Biochemist: Our target is streptothricin hydrolase from the Terrabacteria group, possibly just one domain of it: MSKKTALLIIDVQVAMFAGEEGDLYNADRVLNNICTLLKRARSSKTAVIFIQHTDKDGEFQKGKATWQLHPRLHPQENEKVIEKTTWDSFYNTGLEEELKRQGIEKLIIAGMQTEFCLDTTCRRAFSMGYDNILVSDAHSTFDGEILSADQIIKHHNNVLGGRFVQLKSTDEVEF

The starting minibinder is: SKMEEKIMRASDIFVGVAKLLRKVKKNGIDDKEVKKAYDEAEKYYLEVLAEYKEYKKEEERNN

Here is the predicted structure of the unmutated complex.
Amino acid sequence: MSKKTALLIIDVQVAMFAGEEGDLYNADRVLNNICTLLKRARSSKTAVIFIQHTDKDGEFQKGKATWQLHPRLHPQENEKVIEKTTWDSFYNTGLEEELKRQGIEKLIIAGMQTEFCLDTTCRRAFSMGYDNILVSDAHSTFDGEILSADQIIKHHNNVLGGRFVQLKSTDEVEF
Amino acid sequence: SKMEEKIMRASDIFVGVAKLLRKVKKNGIDDKEVKKAYDEAEKYYLEVLAEYKEYKKEEERNN
Repeated sequence: MSKKTALLIIDVQVAMFAGEEGDLYNADRVLNNICTLLKRARSSKTAVIFIQHTDKDGEFQKGKATWQLHPRLHPQENEKVIEKTTWDSFYNTGLEEELKRQGIEKLIIAGMQTEFCLDTTCRRAFSMGYDNILVSDAHSTFDGEILSADQIIKHHNNVLGGRFVQLKSTDEVEF
Repeated sequence: SKMEEKIMRASDIFVGVAKLLRKVKKNGIDDKEVKKAYDEAEKYYLEVLAEYKEYKKEEERNN
């Protein structure tokens, strides 16, 4: 009997695509992959949960156009949108309560940014006892001062995979 | 749907202007015309978003 699964989409908001930080690495491909995951999850009746980062001000200030979930996601009424104010999707949010309410034991994780909210949430979910799949080609970030976005993404896949998450590409994920 | 196309187009317009504003600022230019275009695109996107949310409520009610 397979564990009950949710697709967790982290911080896929307009700001990631139009923000002041620059161009999201491989943005179109990553967004297409996330949309593919959503389509397959919805077709299989797999739970979908969106995490929406909210700041007091700036691009992620609640109500701004940049703060909105990307319109290609087309959130459905039965899909929860949970706001967070830190890098950890569980910290002071309703995420754990919602996962328990639905009986979720396994997470398929995608979104942004690879080395911040994505990384933090993967590690936290592991420590909390969830079985996790990180979709290796459905997360991204920006070039940093020290490492390129490509290096950051590859590094995190290498570090998180086999330790905190199982890695699967978008095409390899089963719903 | 017509509303899904409208919200996508409004978002595309906003994203395009937002990227232009970033490029202008990165080159050290304080372009008031681009900033005005950004504010107008944001206002339009938020208006269409409100319309889209009403559309989704009606769609969910009919399903």

How does it sit?

Structural biologist: Every structure and binding effect here is a computational prediction, not a measurement. Two binder helices meet the target. On the first, Glu4 touches target His74, Met8 and Ser11 meet target Pro71, and Phe14 lies against target Val14, Ala65 and Thr66, while Arg22 reaches the target loop around Gly19. On the second, Glu42, Tyr45, Leu46 and Leu49 cover target Ala65 and Gln68, and Tyr52 hydrogen-bonds to target His74.

Biochemist: Does Arg22Ala/Lys56Met sacrifice binding strength?

Structural biologist: No, predicted strength improves, and both replacements are kept. Ala22 gives up arginine's salt bridge to target Asp23 and hydrogen bond to the Gly19 backbone, but binder Lys19 gains a backbone hydrogen bond with target Ala18. Shedding the long side chain may let the first helix settle there. Met56, on the second helix, only grazes the target, and the credit can't be divided.

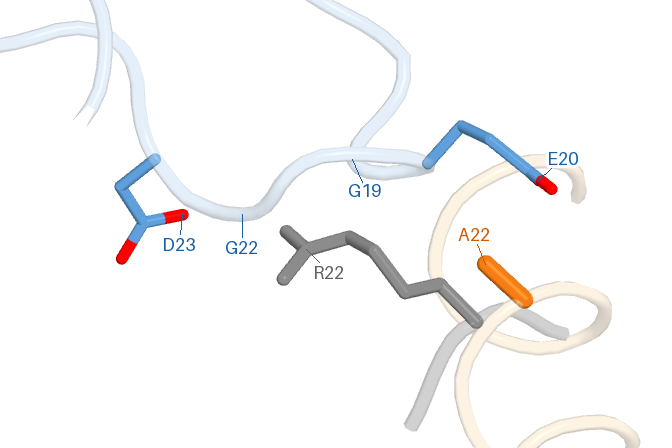
Arg22Ala near target Gly19, Glu20, Gly22 and Asp23, with the old side chain gray, the new one orange and target residues blue. Only one of the repeated predictions is pictured each time, with dashes for its possible hydrogen bonds; some don't hold up in repeat predictions, and the text doesn't count them.

Biochemist: Does Glu33Lys weaken the interaction?

Structural biologist: No, the modelled interaction is essentially unaffected. This second-helix position has no lasting target contact with either charge, and Glu33 stays.

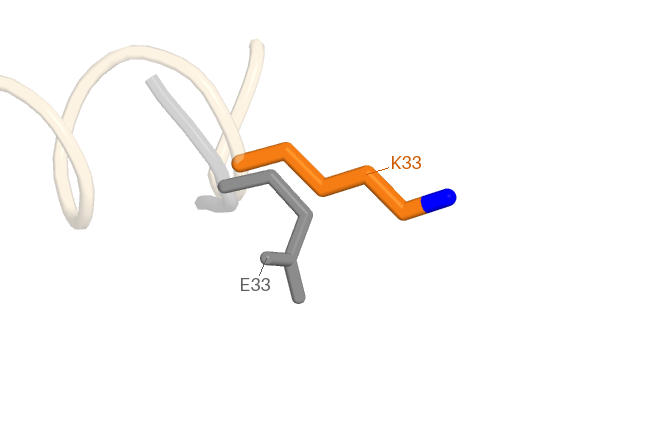
Glu33Lys, with no target residue near enough to draw.

Biochemist: Would swapping the best design so far for Phe14Tyr/Glu42Arg improve our hit?

Structural biologist: No, it's a large predicted setback, with no reliable placement of the binder. Phe14 and Glu42 both rest on target Ala65, and Glu42 hydrogen-bonds to its backbone. An added hydroxyl or a longer, positive side chain might disrupt that patch, but either could be responsible.

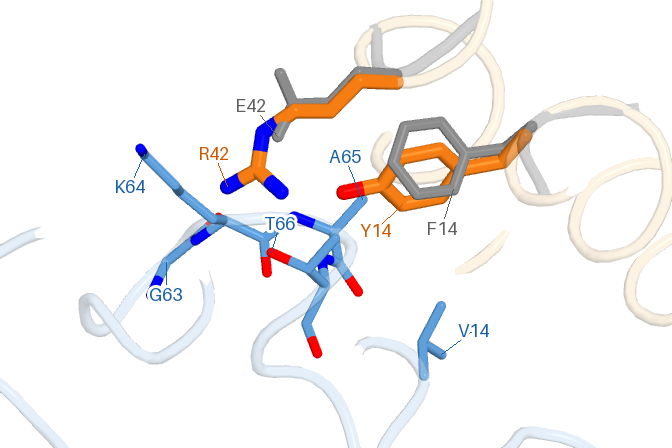
Phe14Tyr/Glu42Arg laid onto the earlier pose, beside target Val14, Gly63, Lys64, Ala65 and Thr66.

Biochemist: Does Val24Leu/Ala50Pro hurt binding?

Structural biologist: No, it's predicted to help, and both carry forward. Neither position, one on each helix, keeps in touch with the target before or after. Binder Met56 now settles against target His74, while Tyr52 loses its hydrogen bond there and Ser11 eases off target Pro71. Proline tends to bend helices, so it may reshape the binder, but the contacts don't explain the gain.

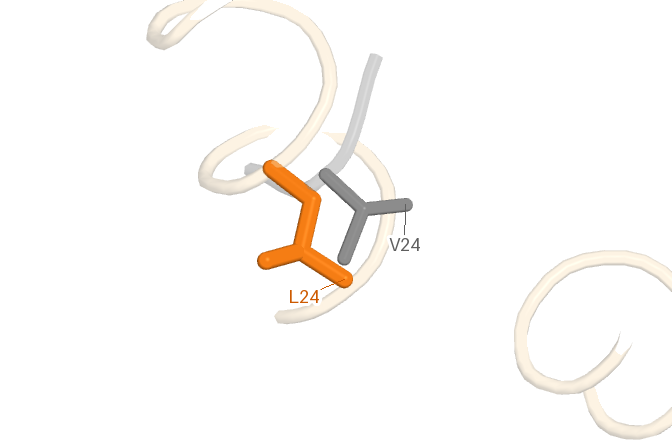
Val24Leu, with no target residue within drawing range.

Biochemist: Characterise the binding outcome of Phe14Gln/Glu60Pro.

Structural biologist: Severely impaired binding is predicted, and the binder's position becomes uncertain. Glutamine puts a polar amide where Phe14's ring meets target Val14, Ala65 and Thr66. Late in the second helix, proline removes a glutamate that touches target Gln76 and hydrogen-bonds to the Glu77 backbone, and it could distort the helix too. Their effects can't be separated.

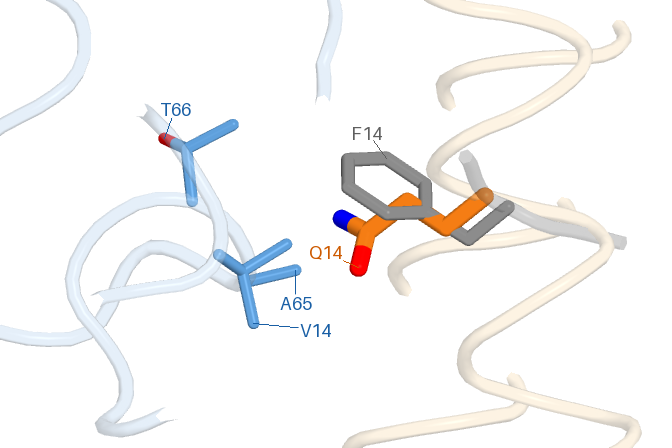
Phe14Gln laid onto the earlier pose, with target Val14, Ala65 and Thr66.

Biochemist: True or false: Leu49Phe would outperform the best design so far.

Structural biologist: False, it's expected to underperform. The ring still lies on target Gln68, but binder Leu46 loses that residue and Met56 loses target His74. Some starting contacts return without compensating. I infer that leucine's smaller bulk lets the second helix seat better.

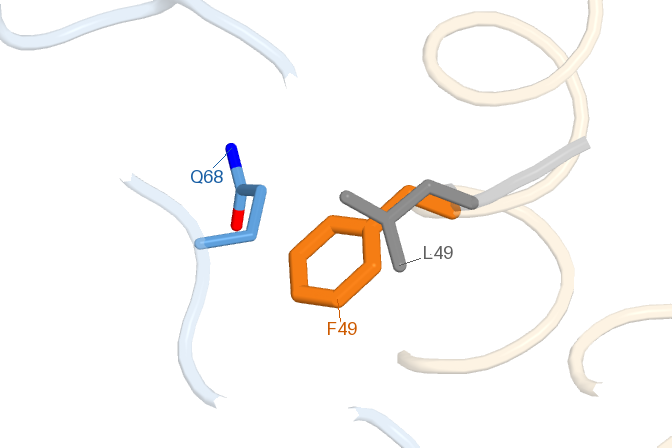
Leu49Phe beside target Gln68.

Biochemist: Is binding strength sacrificed with Tyr52His/Lys57Met?

Structural biologist: Yes, predicted strength drops. Tyr52 rests on target His74, whereas the shorter histidine finds no stable partner. Position 57 only skims target Glu77 either way. Binder Met56 and Glu60 also lose contacts, suggesting that this end of the helix loosens, though either replacement could contribute.

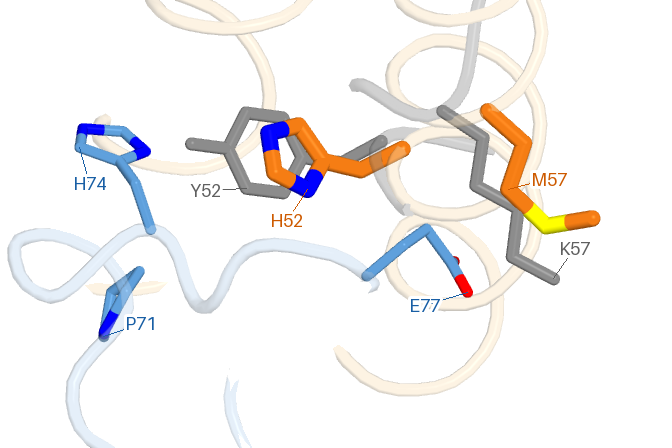
Tyr52His/Lys57Met with target Pro71, His74 and Glu77.

Biochemist: Does Glu42His/Glu60Asp weaken the interaction?

Structural biologist: Yes, the computed interaction is far weaker, and the binder shifts. His42 still touches target Ala65 but loses the backbone hydrogen bond. The shorter Asp60 no longer holds target Gln76 or Glu77. Losing attachments at widely spaced points on the second helix may be what lets it move.

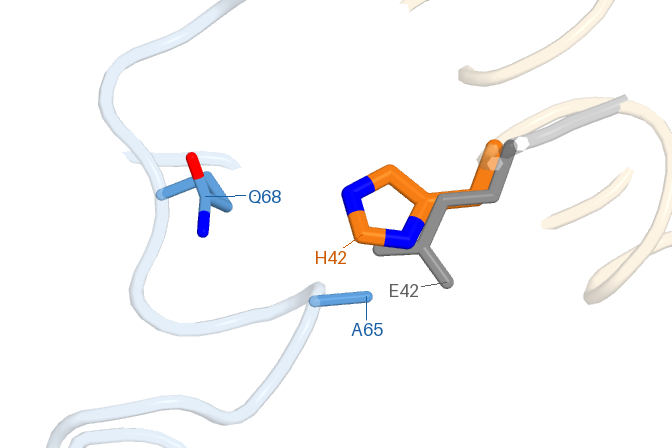
Glu42His near target Ala65 and Gln68, with the old binder laid onto the new pose.

Biochemist: Would Ile7Tyr/Lys19Phe be a better hit than the best design so far?

Structural biologist: No, the prediction is a major setback. On the first helix, Tyr7 gains contact with target Pro71 and His74, but Phe19 loses the backbone hydrogen bond to target Ala18. Binder Met8 also leaves target Pro71 and Arg72. Phenylalanine has the same backbone groups as lysine, so the added bulk at either site may be displacing the helix.

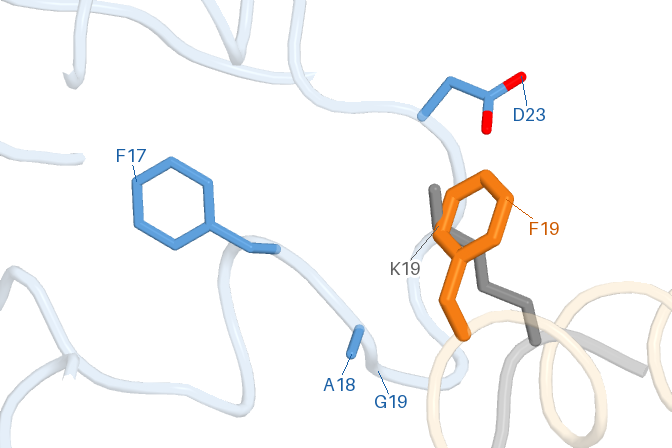
Lys19Phe near target Phe17, Ala18, Gly19 and Asp23.

Biochemist: Is binding hurt by Ala18Leu/Lys19Ile?

Structural biologist: Yes, badly, in the prediction, and no dependable pose emerges. Binder Ala18 and Lys19 both sit against the target's own Ala18, close enough for that backbone hydrogen bond. A larger leucine or a branched isoleucine could obstruct so close an approach.

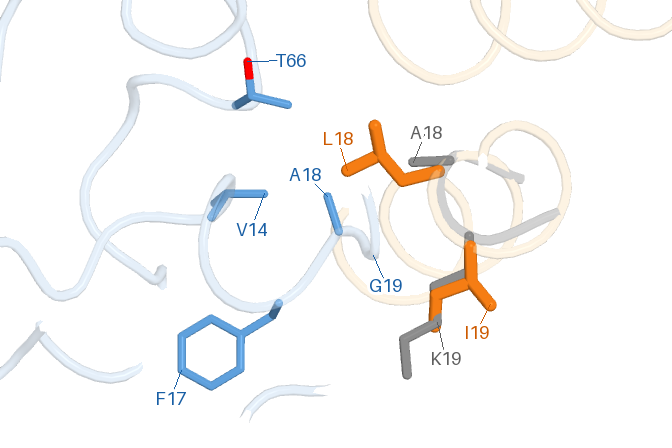
Ala18Leu/Lys19Ile laid onto the earlier pose, with target Val14, Phe17, Ala18, Gly19 and Thr66.

Biochemist: How would you characterise binding with Ser11Tyr?

Structural biologist: Improved, by prediction, and this mutant becomes the best design so far. Serine only brushes target Pro71. Tyrosine reaches from the first helix to target Val14, His70 and Pro71 and hydrogen-bonds to His70, while binder Tyr52 gains a hydrogen bond to the Pro71 backbone. The ring seems to fill unused space while offering a hydroxyl to a polar partner.

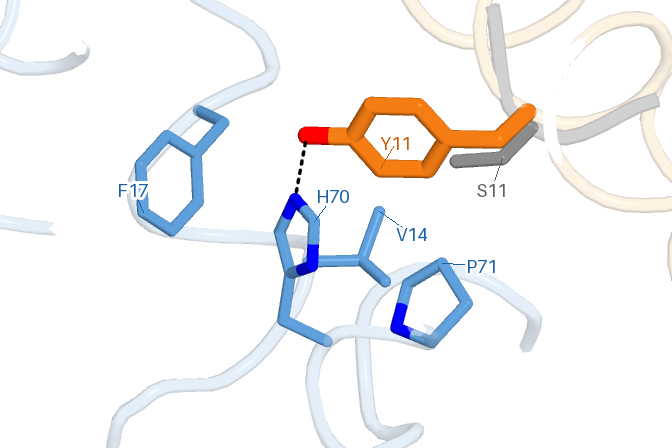
Ser11Tyr among target Val14, Phe17, His70 and Pro71.

Biochemist: True or false: Ile7Phe/Tyr11Phe would beat the best design so far.

Structural biologist: False, its predicted binding is weaker. Phe11 keeps the ring contacts but cannot hydrogen-bond to target His70. Phe7 moves onto target Pro71, while binder Met8 and Tyr52 lose their hold there. The missing hydroxyl probably matters, although crowding by Phe7 may too.

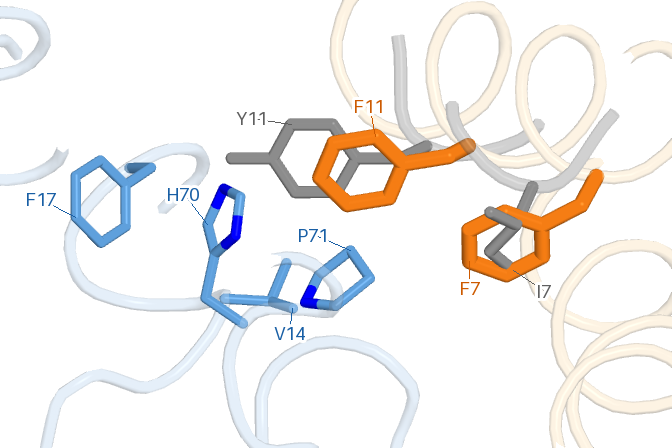
Ile7Phe/Tyr11Phe with target Val14, Phe17, His70 and Pro71.

Biochemist: Does Met8Val/Tyr52Ile cost binding strength?

Structural biologist: Yes, it's expected to. Met8 lies on target Pro71 and Arg72, while Tyr52 touches target His74 and bonds to the Pro71 backbone. Neither new side chain maintains any contact. Both are hydrophobic, but apparently too short to bridge the gap.

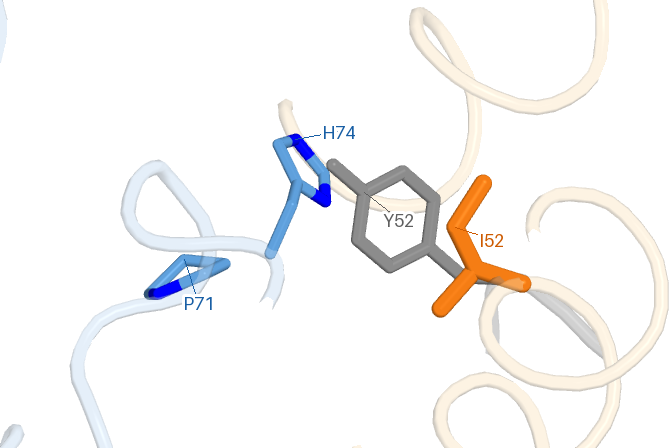
Tyr52Ile near target Pro71 and His74.

Biochemist: Does Ala18Trp/Glu42Val loosen the interaction?

Structural biologist: Yes, the modelled interaction weakens sharply. Trp18 reaches target Gly19 as well as Ala18, but binder Lys19 loses its backbone hydrogen bond. Val42 cannot make glutamate's hydrogen bond and scarcely reaches target Ala65. Crowding at one site and lost reach at the other are both plausible causes.

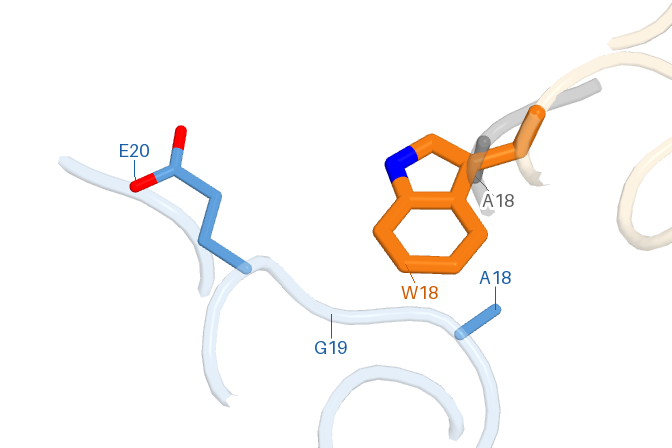
Ala18Trp beside target Ala18, Gly19 and Glu20.

Biochemist: Would trading the best design so far for Phe14Leu improve our hit?

Structural biologist: No, it's predicted to be a lateral move, so Phe14 stays. Leucine only grazes target Val14 and Ala65 and leaves Thr66. The ring's fuller contact is evidently dispensable here, perhaps because a smaller nonpolar side chain still suits the patch.

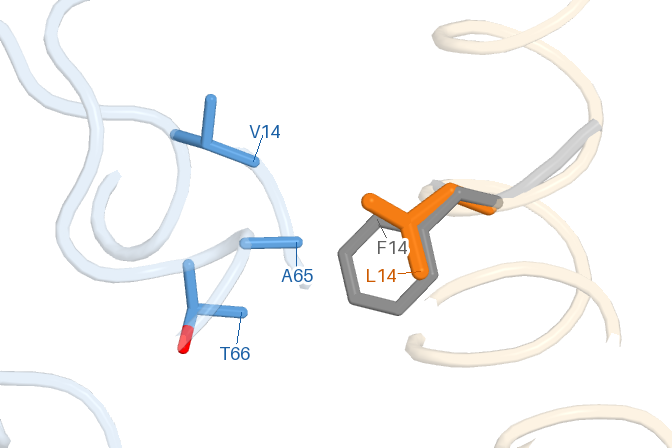
Phe14Leu with target Val14, Ala65 and Thr66.

Biochemist: Does Ile7Leu/Phe14Asp hurt binding?

Structural biologist: Yes, predicted binding suffers. Leu7 gains contact with target Pro71, while binder Tyr52 loses its hydrogen bond there. Asp14 only skims target Val14 and Ala65, as leucine does, so the trouble may be its charge beside nonpolar groups rather than its size. Leu7 could share the blame.

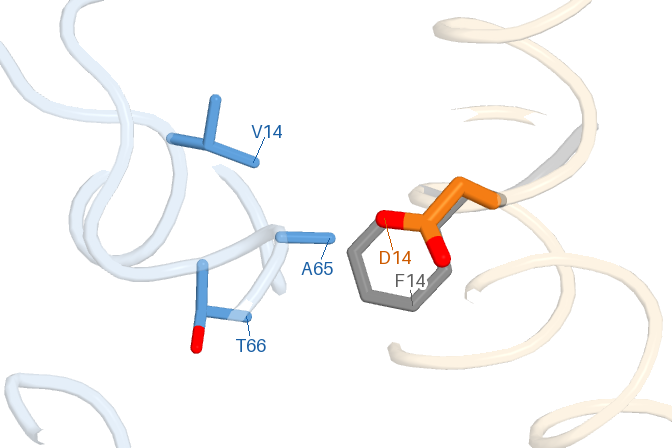
Phe14Asp with target Val14, Ala65 and Thr66.

Biochemist: Characterise the outcome of Val15Thr/Leu46Phe.

Structural biologist: Computed binding is about unchanged, and neither is kept. Position 15 sits at the fringe of the interface with either side chain. Phe46 retains target Ala65 and Gln68 and adds Lys64, while binder Met8 slips off target Pro71. There appears to be room for a ring at 46, without a net benefit in this pairing.

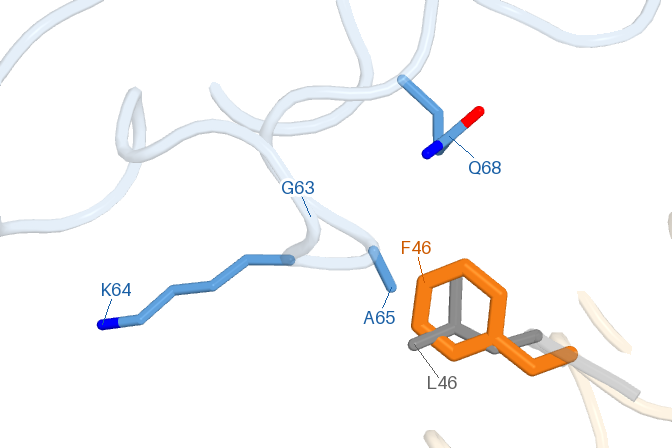
Leu46Phe near target Gly63, Lys64, Ala65 and Gln68.

Biochemist: True or false: Asp12Tyr/Asp31Asn would outperform the best design so far.

Structural biologist: False, they're predicted to tie, so both aspartates stay. Position 12 on the first helix and position 31 in the connecting loop have no sustained target contact before or after.

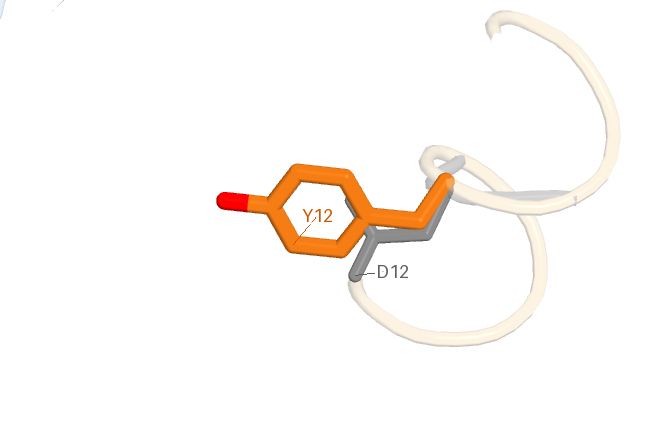
Asp12Tyr, with no target residue close enough to show.

Biochemist: Which design comes out best overall?

Structural biologist: The one carrying Ser11Tyr/Arg22Ala/Val24Leu/Ala50Pro/Lys56Met, which has a confidently modelled interface and far better predicted binding than the start: SKMEEKIMRAYDIFVGVAKLLAKLKKNGIDDKEVKKAYDEAEKYYLEVLPEYKEYMKEEERNN

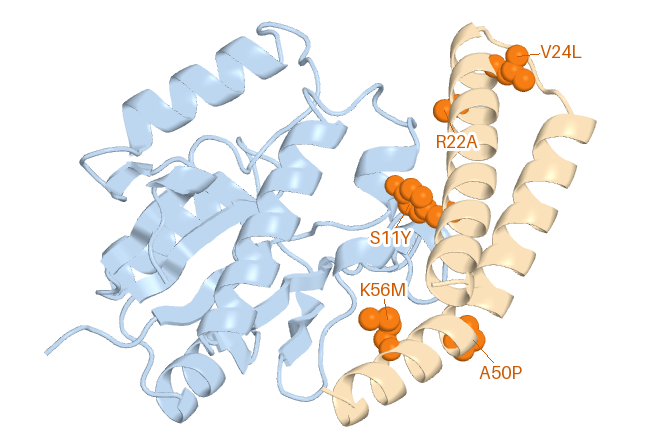
The final complex, with the target pale blue, the binder pale orange and side chains that differ from the start as orange spheres.

Biochemist: What does this target want from a binder?

Structural biologist: The predictions favor long side chains around target His70, Pro71 and His74. Binder Tyr11, with both packing and a hydrogen bond, has the clearest support, joined by Met8, Tyr52 and Met56. Near target Val14 and Ala65, they favor a nonpolar residue at binder position 14, either phenylalanine or leucine. Along the second helix, Glu42 bonds to the target Ala65 backbone, Tyr45 and Leu46 cover that residue, and Leu49 meets target Gln68. A small binder Ala18 seems to let the Lys19 backbone reach target Ala18.

They disfavor phenylalanine at binder position 49. From paired replacements, and so less certainly, they also argue against polar residues at 14, added bulk at 7, 18 or 19, shorter side chains at 8 or 52, and replacing Glu42 or Glu60. An extra contact is worth little if it dislodges those already in place.